The target is 2-isopropylmalate synthase from Actinomycetes, possibly a single domain of it.

Target sequence: MTGLRLTTELARRGPAAAIVLTDEQVATLGAAKTPPVRVTIGGVTVRVRIGRMGGENLVGLNKAVRAELGVEAGQTVDALVELDEQPREVDVPTELAEALDAEGLRAAFDALAPSARKEHARSVADAKRADTRARRVEAVVASLRGS

Starting binder sequence: ESFLDFIFREFTPEEREEAARLIERFGVSEKFARRYAKEILDVLRDGGGEDNFEWFVNNYADDQ

This is the structural model for those sequences.
């Protein structure tokens, strides 16, 4: 499990407080630039997201979240920041993603129900042989062309 | 012409179109958009797409 533990002063950004992270710190969490995260301060965990604004990486803490954590801007905190589960993102195999993009079908794929997207991605990912994988990619693409 | 064209006149046409789409999708009021036009531009230019705009709305929405 990948996580950042840091001691930092909560910054003020508009009506919110924020944990400011460097690009390197965000990269340690994974490849996503604005991932969902869990933040733990004082034994309380909240689910939020890293955002980008004005060249900064910000774990935003709005009024409700600050009340839950019992924190304010200007306060120094010890925080654990961990990637949250990626419930909406299905790991789309590279070959499938490339084929969908090549035919302009990525939007149609993304419009499918989450279970359907997951099953298509799993079918392609489970193929051990390249020829089987290519056939399964084509089957997904063909199913979307008929719309 | 439109209030979006007026308040975002420093944006490129592409930025204005994207701002308009996101403002409509997330139900952002005209008052909020006027107040935070610069922040909206900053968020759009920093990438992350719709997820980043949602992040911005969630953190600034106490005024909406």
């Amino acid at each position: 499990m990948t996580g950042l533990r840091l001691t930092t002063e909560l910054a003020r950004r508009g009506p919110a407080a924020a944990i400011v992270l460097t690009d390197e710190q965000v990269a340690t969490l994974g490849a996503a630039k604005t991932p969902p995260v869990r933040v733990t301060i004082g034994g309380v965990t909240v689910r939020v997201r890293i955002g980008r604004m004005g060249g900064e990486n910000l774990v935003g803490l709005n009024k409700a979240v600050r009340a839950e954590l019992g924190v304010e801007a200007g306060q120094t905190v010890d925080a654990l920041v961990e990637l949250d589960e990626q419930p909406r993102e299905v790991d789309v195999p590279t070959e499938l993603a490339e084929a969908l993009d090549a035919e302009g079908l990525r939007a149609a794929f993304d419009a499918l129900a989450p279970s359907a997207r997951k099953e298509h991605a799993r079918s392609v990912a489970d193929a051990k042989r390249a020829d089987t994988r290519a056939r399964r990619v084509e089957a997904v693409v063909a199913s979307l062309r008929g719309s | 012409e439109s209030f979006l064209d007026f308040i975002f006149r420093e944006f490129t046409p592409e930025e204005r179109e994207e701002a308009a789409r996101l403002i409509e999708r997330f139900g952002v009021s005209e008052k909020f958009a006027r107040r935070y036009a610069k922040e909206i531009l900053d968020v759009l230019r920093d990438g992350g797409g719709e997820d980043n705009f949602e992040w911005f709305v969630n953190n600034y929405a106490d005024d909406q």

Every structure and binding effect described here is a computed prediction, and none has been measured.

What happens when the starting binder receives R25L+D42E? The pair is predicted to be advantageous and becomes the current lead. Position 25, in the binder's second helix, has no lasting contact with the target as either arginine or leucine. Position 42, in the third helix, rests against target G54 with either acid. The contacts do not explain the gain, and neither mutation can be credited alone.

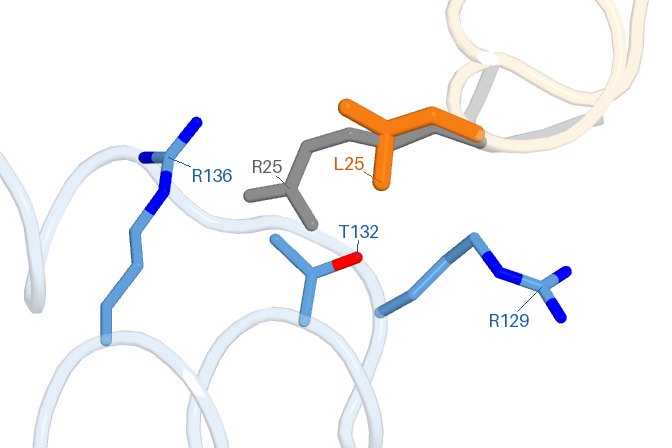
R25L near target R129, T132 and R136, with the old binder laid onto the new pose, the old side chain gray, the new one orange and target residues blue. Dashes in these pictures mark polar contacts in a single prediction; the discussion ignores those that don't recur across predictions.

How does the current lead respond to S29T+D51P? The prediction is that they are damaging. Binder position 29 lies in a loop and stays clear of the target. D51, in the fourth helix, lies against target R49, which proline only grazes. Although binder E42 gains contact with target M53, removing an acid beside an arginine, or putting proline in a helix, may cost more.

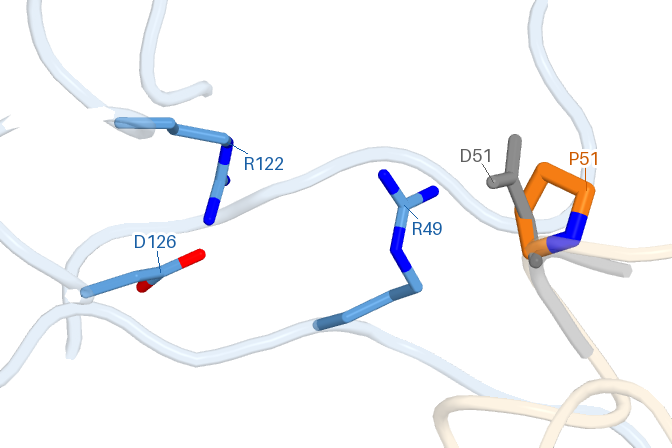
D51P with target R49, R122 and D126.

What about serine at 51, as part of L25Q+D51S+D63M? This trial is also predicted to be damaging. The serine only brushes target T34 and R49, binder position 63 loses its faint touch on target P15, and position 25 remains unengaged. Binder N59 also gives up a hydrogen bond to the backbone of target N62. The weakened contact with R49 echoes the previous trial, though the three mutations cannot be separated.

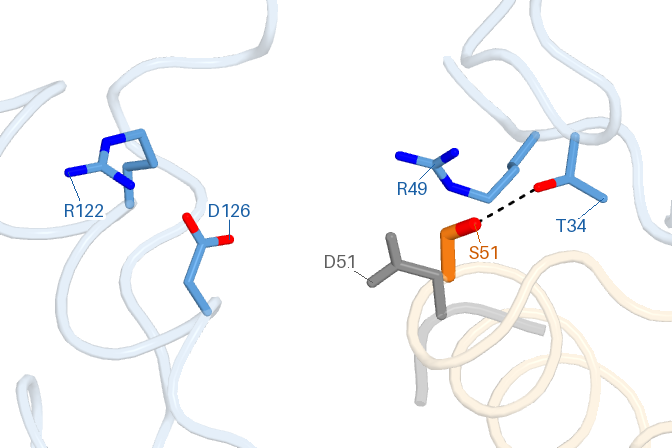
D51S with target T34, R49, R122 and D126.

Suppose arginine returns to position 25, in L25R+E50A: what follows? The pair is predicted to be tolerated, with no real change, and is not kept. Binder R25 forms a salt bridge with target D126 and a backbone hydrogen bond with target R136, but also sits near the positive charge of target R122, so attraction and repulsion may offset each other. Position 50 makes no stable contact either way.

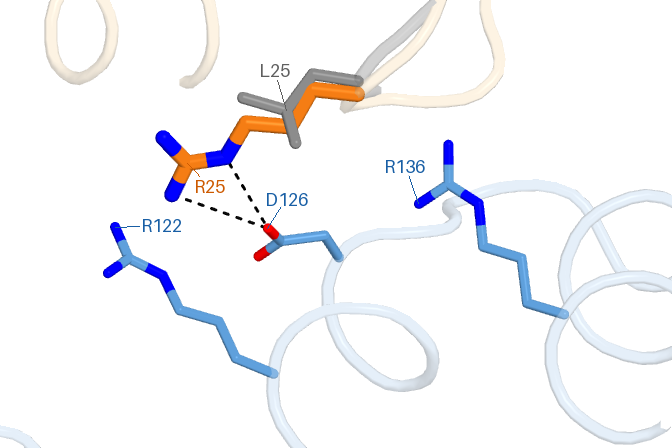
L25R with target R122, D126 and R136, the old binder laid onto the new pose.

How does E50A fare in different company, as F8R+L22Y+E50A? The combination is predicted to be advantageous, and all three mutations enter the current lead. Positions 8 and 22, in the first and second helices, stay out of the interface. A50, at the start of the fourth, now lightly touches target A113, S115 and A116. A small, helix-favoring side chain may let these surfaces approach, but this trial does not isolate its effect.

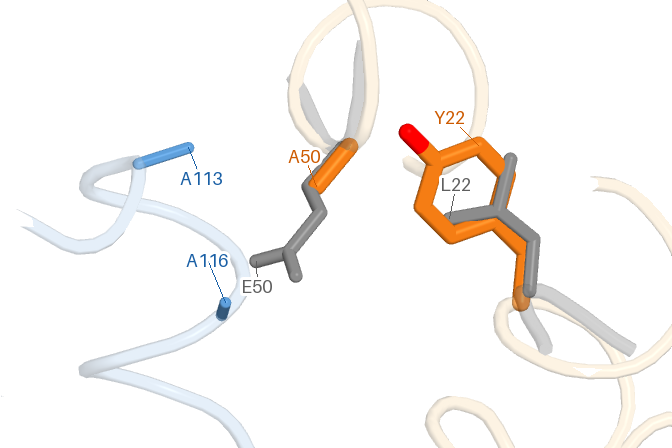
E50A and L22Y with target A113 and A116, the old binder laid onto the new pose.

What do E17A+K31R do in the second and third helices? They are predicted to be tolerated, leaving the current lead in place. Neither position engages the target before or after, which probably explains why removing one charge and exchanging another makes so little difference.

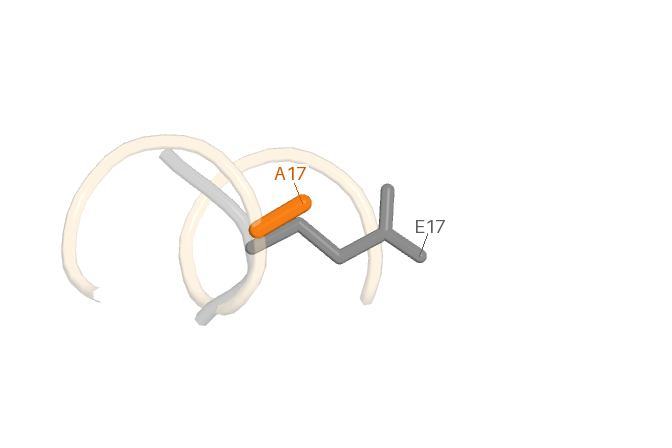
E17A, with no target residue near enough to draw.

And R35K, alone in the third helix? The predicted effect is neutral: lysine is tolerated but not adopted. It preserves the positive charge, and neither side chain holds a contact with the target.

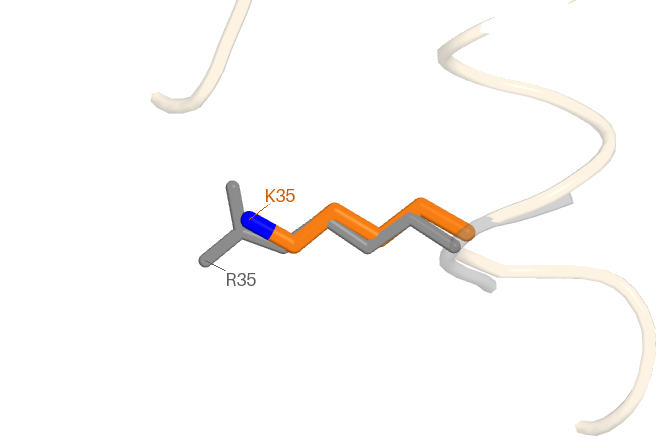
R35K, with no target residue close enough to show.

Where does V43W+N58L+D62N take the design? It is predicted to be severely damaging. Binder V43 sits against target M53, whereas tryptophan loses that contact. Nearby, binder D46 loses its contact with M53 and its hydrogen bonds to the backbone of target M53 and G55, suggesting that the bulky ring disturbs a close fit. Position 58 keeps its backbone hydrogen bond with target N62, but position 62 loses its bond to target K63. A new contact between binder A50 and target A116 does not compensate.

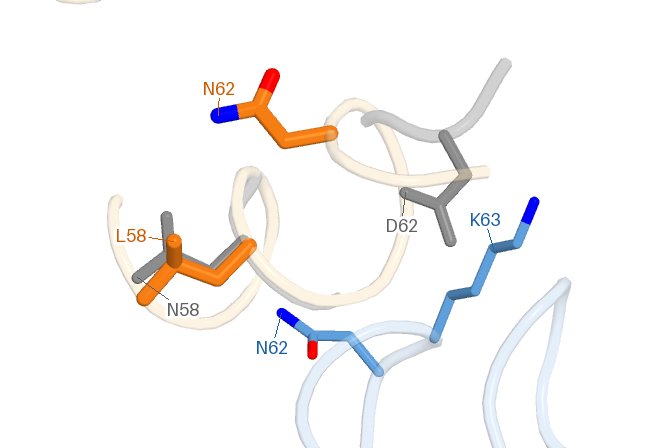
N58L and D62N with target N62 and K63.

What comes of F32L in the third helix? This single mutation is predicted to be advantageous and joins the current lead. Neither residue engages the target, and the design even loses a salt bridge from binder D46 to target R52 and a contact from binder F56 to target M53. The contacts offer no explanation; leucine may change how the binder's own helices settle together.

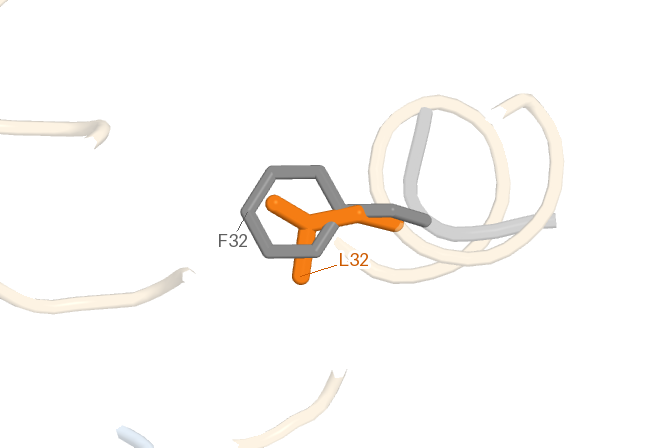
F32L, with no target residue within drawing range.

How does another phenylalanine substitution, F26M, compare? It is predicted to be damaging. In the current lead, binder F26 in the second helix leans on target E119, while methionine merely skims target S115. Binder D62 also loses its hydrogen bond to target K63. The broad, rigid ring probably covers this target helix better than a flexible chain does.

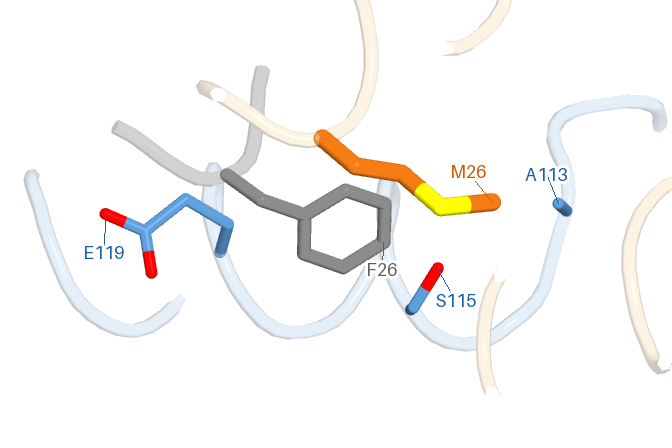
F26M with target A113, S115 and E119.

What if three acids are replaced through E39K+D46N+D63N? The change is predicted to be damaging. Binder D46 hydrogen-bonds to the backbone of target M53, G54 and G55; asparagine stays against target R52 and M53 but keeps only the bond to G55. A carboxylate accepts hydrogen bonds through both oxygens, so it probably suits this turn better than an amide. K39 preserves contact with M53, while binder positions 62 and 63 let go of target K63 and P15.

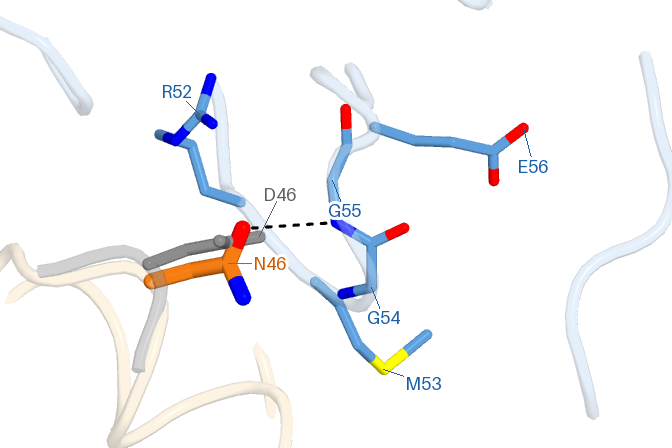
D46N with target R52, M53, G54, G55 and E56.

What does N59P do to the fourth helix? The mutation is predicted to be highly damaging, and no reliable bound arrangement emerges. Binder N59 nestles against target A16 and G60 and hydrogen-bonds to the backbone of target L61. Proline lacks that amide side chain and tends to break helices, and either could account for the result.

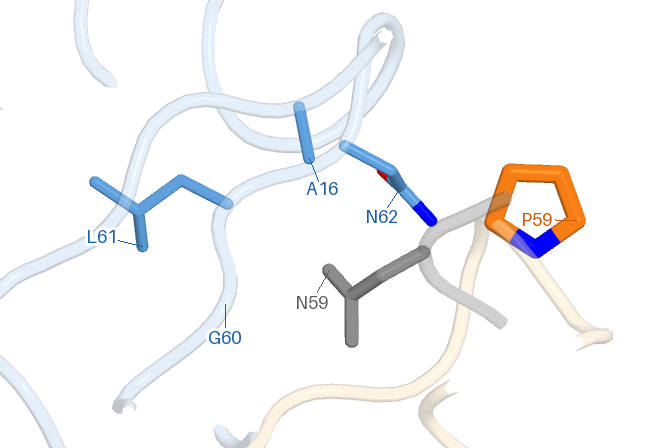
N59P with target A16, G60, L61 and N62, the variant laid onto the earlier design's pose.

Consider E54L+Y60V in the same helix: how do they perform? Together they are predicted to be damaging. Binder E54 makes a hydrogen bond to target S115 and a salt bridge with target K118; leucine still touches S115 but can form neither. Valine at 60 retains target P15 and M53 but, unlike tyrosine, misses target G14. Binder Y36 and W55 gain contacts while N59, D62 and D63 lose some, so the cost may be spread along the helix.

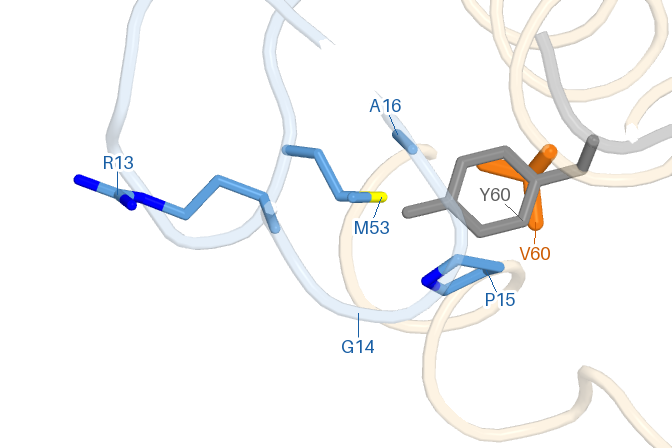
Y60V with target R13, G14, P15, A16 and M53.

What is the effect of E39K+D46E+N52D? A strongly damaging one is predicted. Binder E46 forms a salt bridge with target R52 but abandons the backbone bonds to target M53, G54 and G55, probably because it is too long. Binder D52 hydrogen-bonds to target T34 but loses asparagine's bond to the R52 backbone, for which it has no side-chain donor. K39 still touches M53, but binder V43 does not. New hydrogen bonds to target G54 and S115 fail to make up the difference.

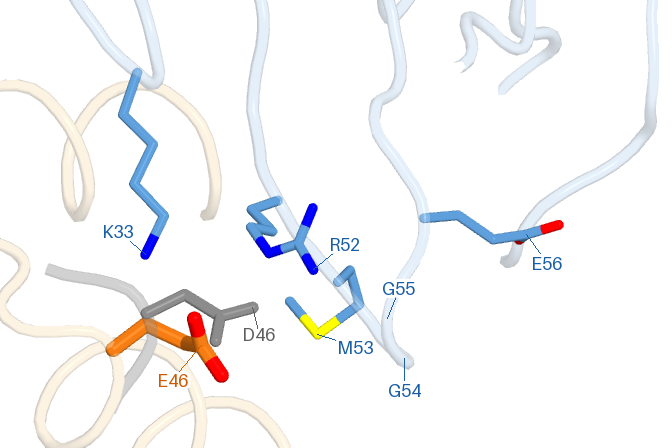
D46E with target K33, R52, M53, G54, G55 and E56.

How does arginine at 25 behave now, in L25R+A50G? This time the pair is predicted to be damaging. In the current lead, binder L25 lies across target A116, E119 and H120. Arginine trades these for its earlier pairings with target D126 and R136, again near the like charge of R122. Glycine loses alanine's contact with A116, though binder D51 gains a salt bridge to R122. Unlike the earlier L25R trial, this one gives up established nonpolar contacts, which may explain the difference.

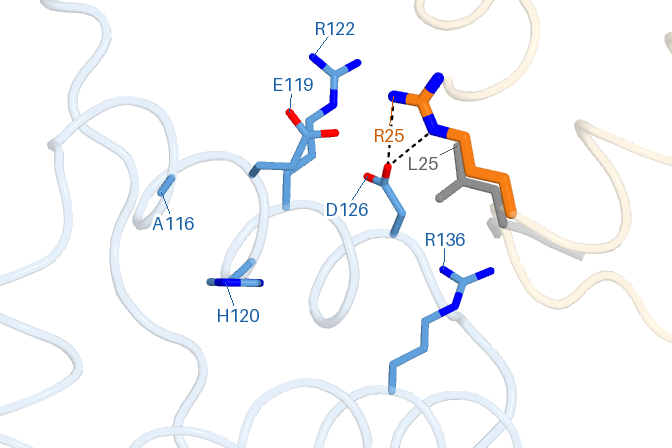
L25R with target A116, E119, H120, R122, D126 and R136.

What happens with the nonpolar exchanges L25M+V43A? They are predicted to be very damaging. Binder M25 keeps target A116 but loses E119 and H120, and binder A43 scarcely reaches target R52 and M53. Both a larger and a smaller residue at 43 have now featured in steep declines, suggesting that valine's size matters, although neither was tested alone.

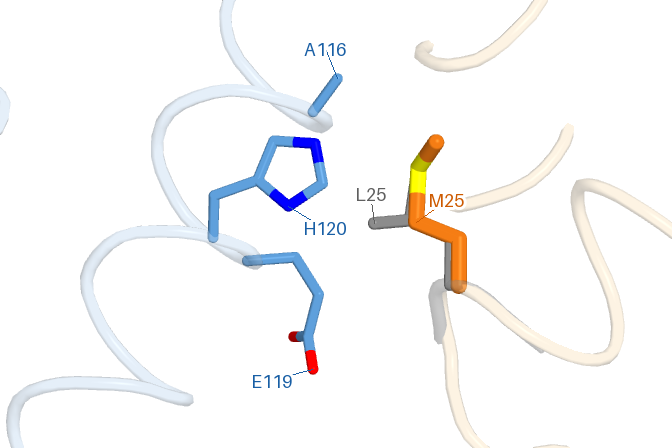
L25M with target A116, E119 and H120.

How do D46P+D62L+D63L affect the ends of the third and fourth helices? The prediction is a damaging effect. Binder P46 still touches target R52 but cannot reproduce aspartate's hydrogen bonds to the target turn. L62 swaps the bond to target K63 for a glancing touch on target N62, and L63 leaves target P15. Nonpolar side chains appear poorly suited to exposed backbone.

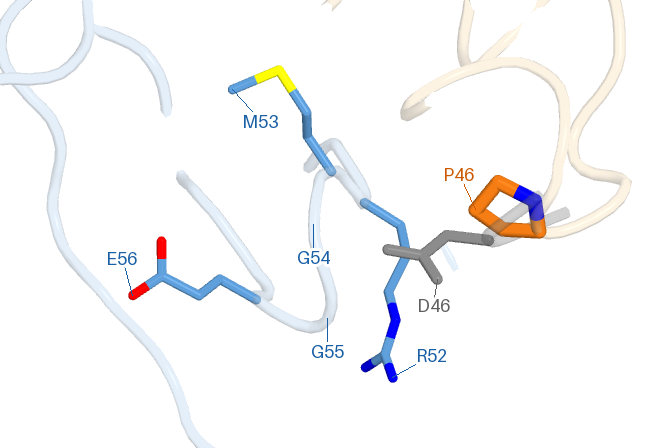
D46P with target R52, M53, G54, G55 and E56.

What does an aromatic ring bring in D51Y? By itself, the mutation is predicted to be damaging. Binder D51 now forms a salt bridge with target R49 and hydrogen-bonds to both the side chain and backbone of target S115. Tyrosine keeps only a surface contact with R49, and binder W55 loses its own. This supports the earlier hint that the site prefers a short acid.

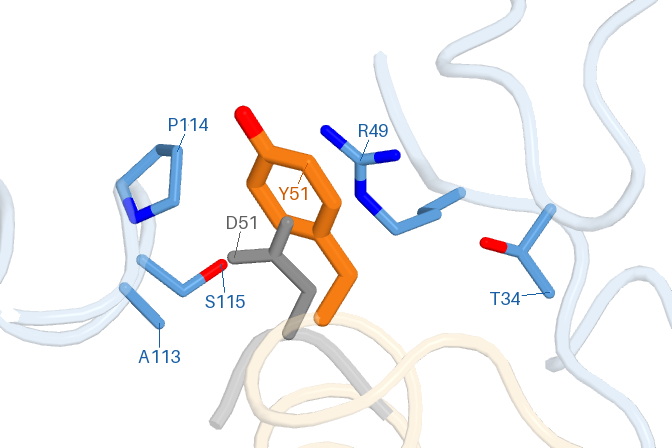
D51Y with target T34, R49, A113, P114 and S115.

How does the current lead take F26L+E39N+E54L? These mutations are predicted to be damaging. Binder L26 loses target E119, and L54 loses target S115 and K118, while N39 stays against target M53. Binder W55 gains a hydrogen bond to the backbone of target R49, but binder D63 leaves target P15. As before, replacing F26 or E54 seems to loosen the hold on the target helix.

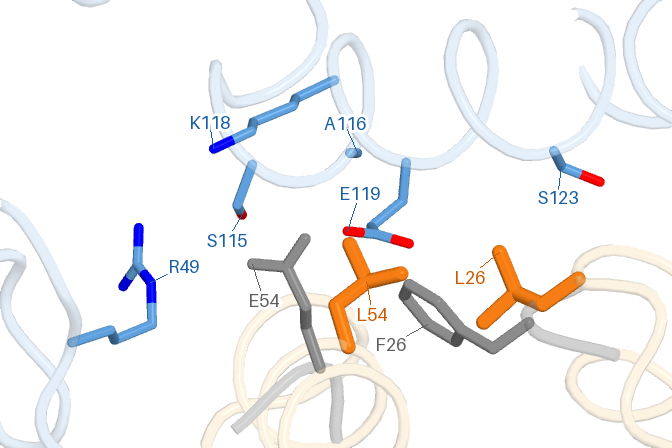
E54L and F26L with target R49, S115, A116, K118, E119 and S123.

The best design overall carries F8R+L22Y+R25L+F32L+D42E+E50A. It is predicted to be far better than the start, with a confidently modelled interface.

Final binder sequence: ESFLDFIRREFTPEEREEAARYIELFGVSEKLARRYAKEILEVLRDGGGADNFEWFVNNYADDQ

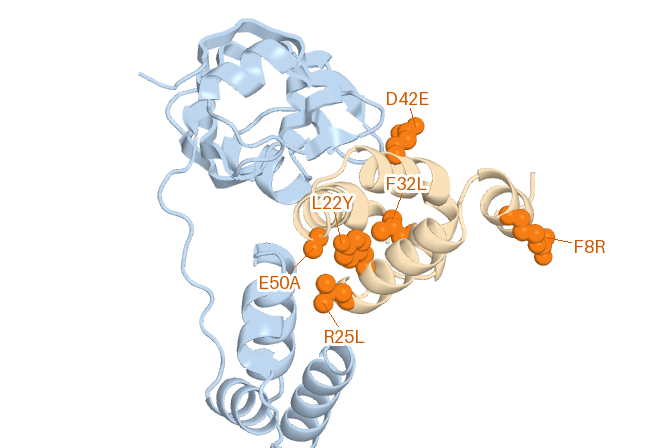
The whole final complex, with the target pale blue, the binder pale orange and side chains that differ from the start as orange spheres.

So what does this target want? Around target M53, the predictions favor a medium-sized valine at binder position 43 and a large aromatic at 60, with binder E39, E42 and W55 completing the enclosure. For the target's exposed backbone they favor short polar side chains: binder D46 at the M53 to G55 turn, N52 at R52, N59 at L61 and D62 at K63. Along the target helix from S115 to H120, they favor binder L25, F26 and a small A50, with acids at 51 and 54 to pair with target R49 and K118 and hydrogen-bond to S115.

Much of this rests on combined mutations, with single-mutation support at binder positions 26, 51 and 59, and for leucine at 32, away from the interface. The predictions argue against proline in the fourth helix, resizing V43, replacing D46, stripping the charge from D51 or E54, and trading a close fit or backbone hydrogen bonds for a new salt bridge.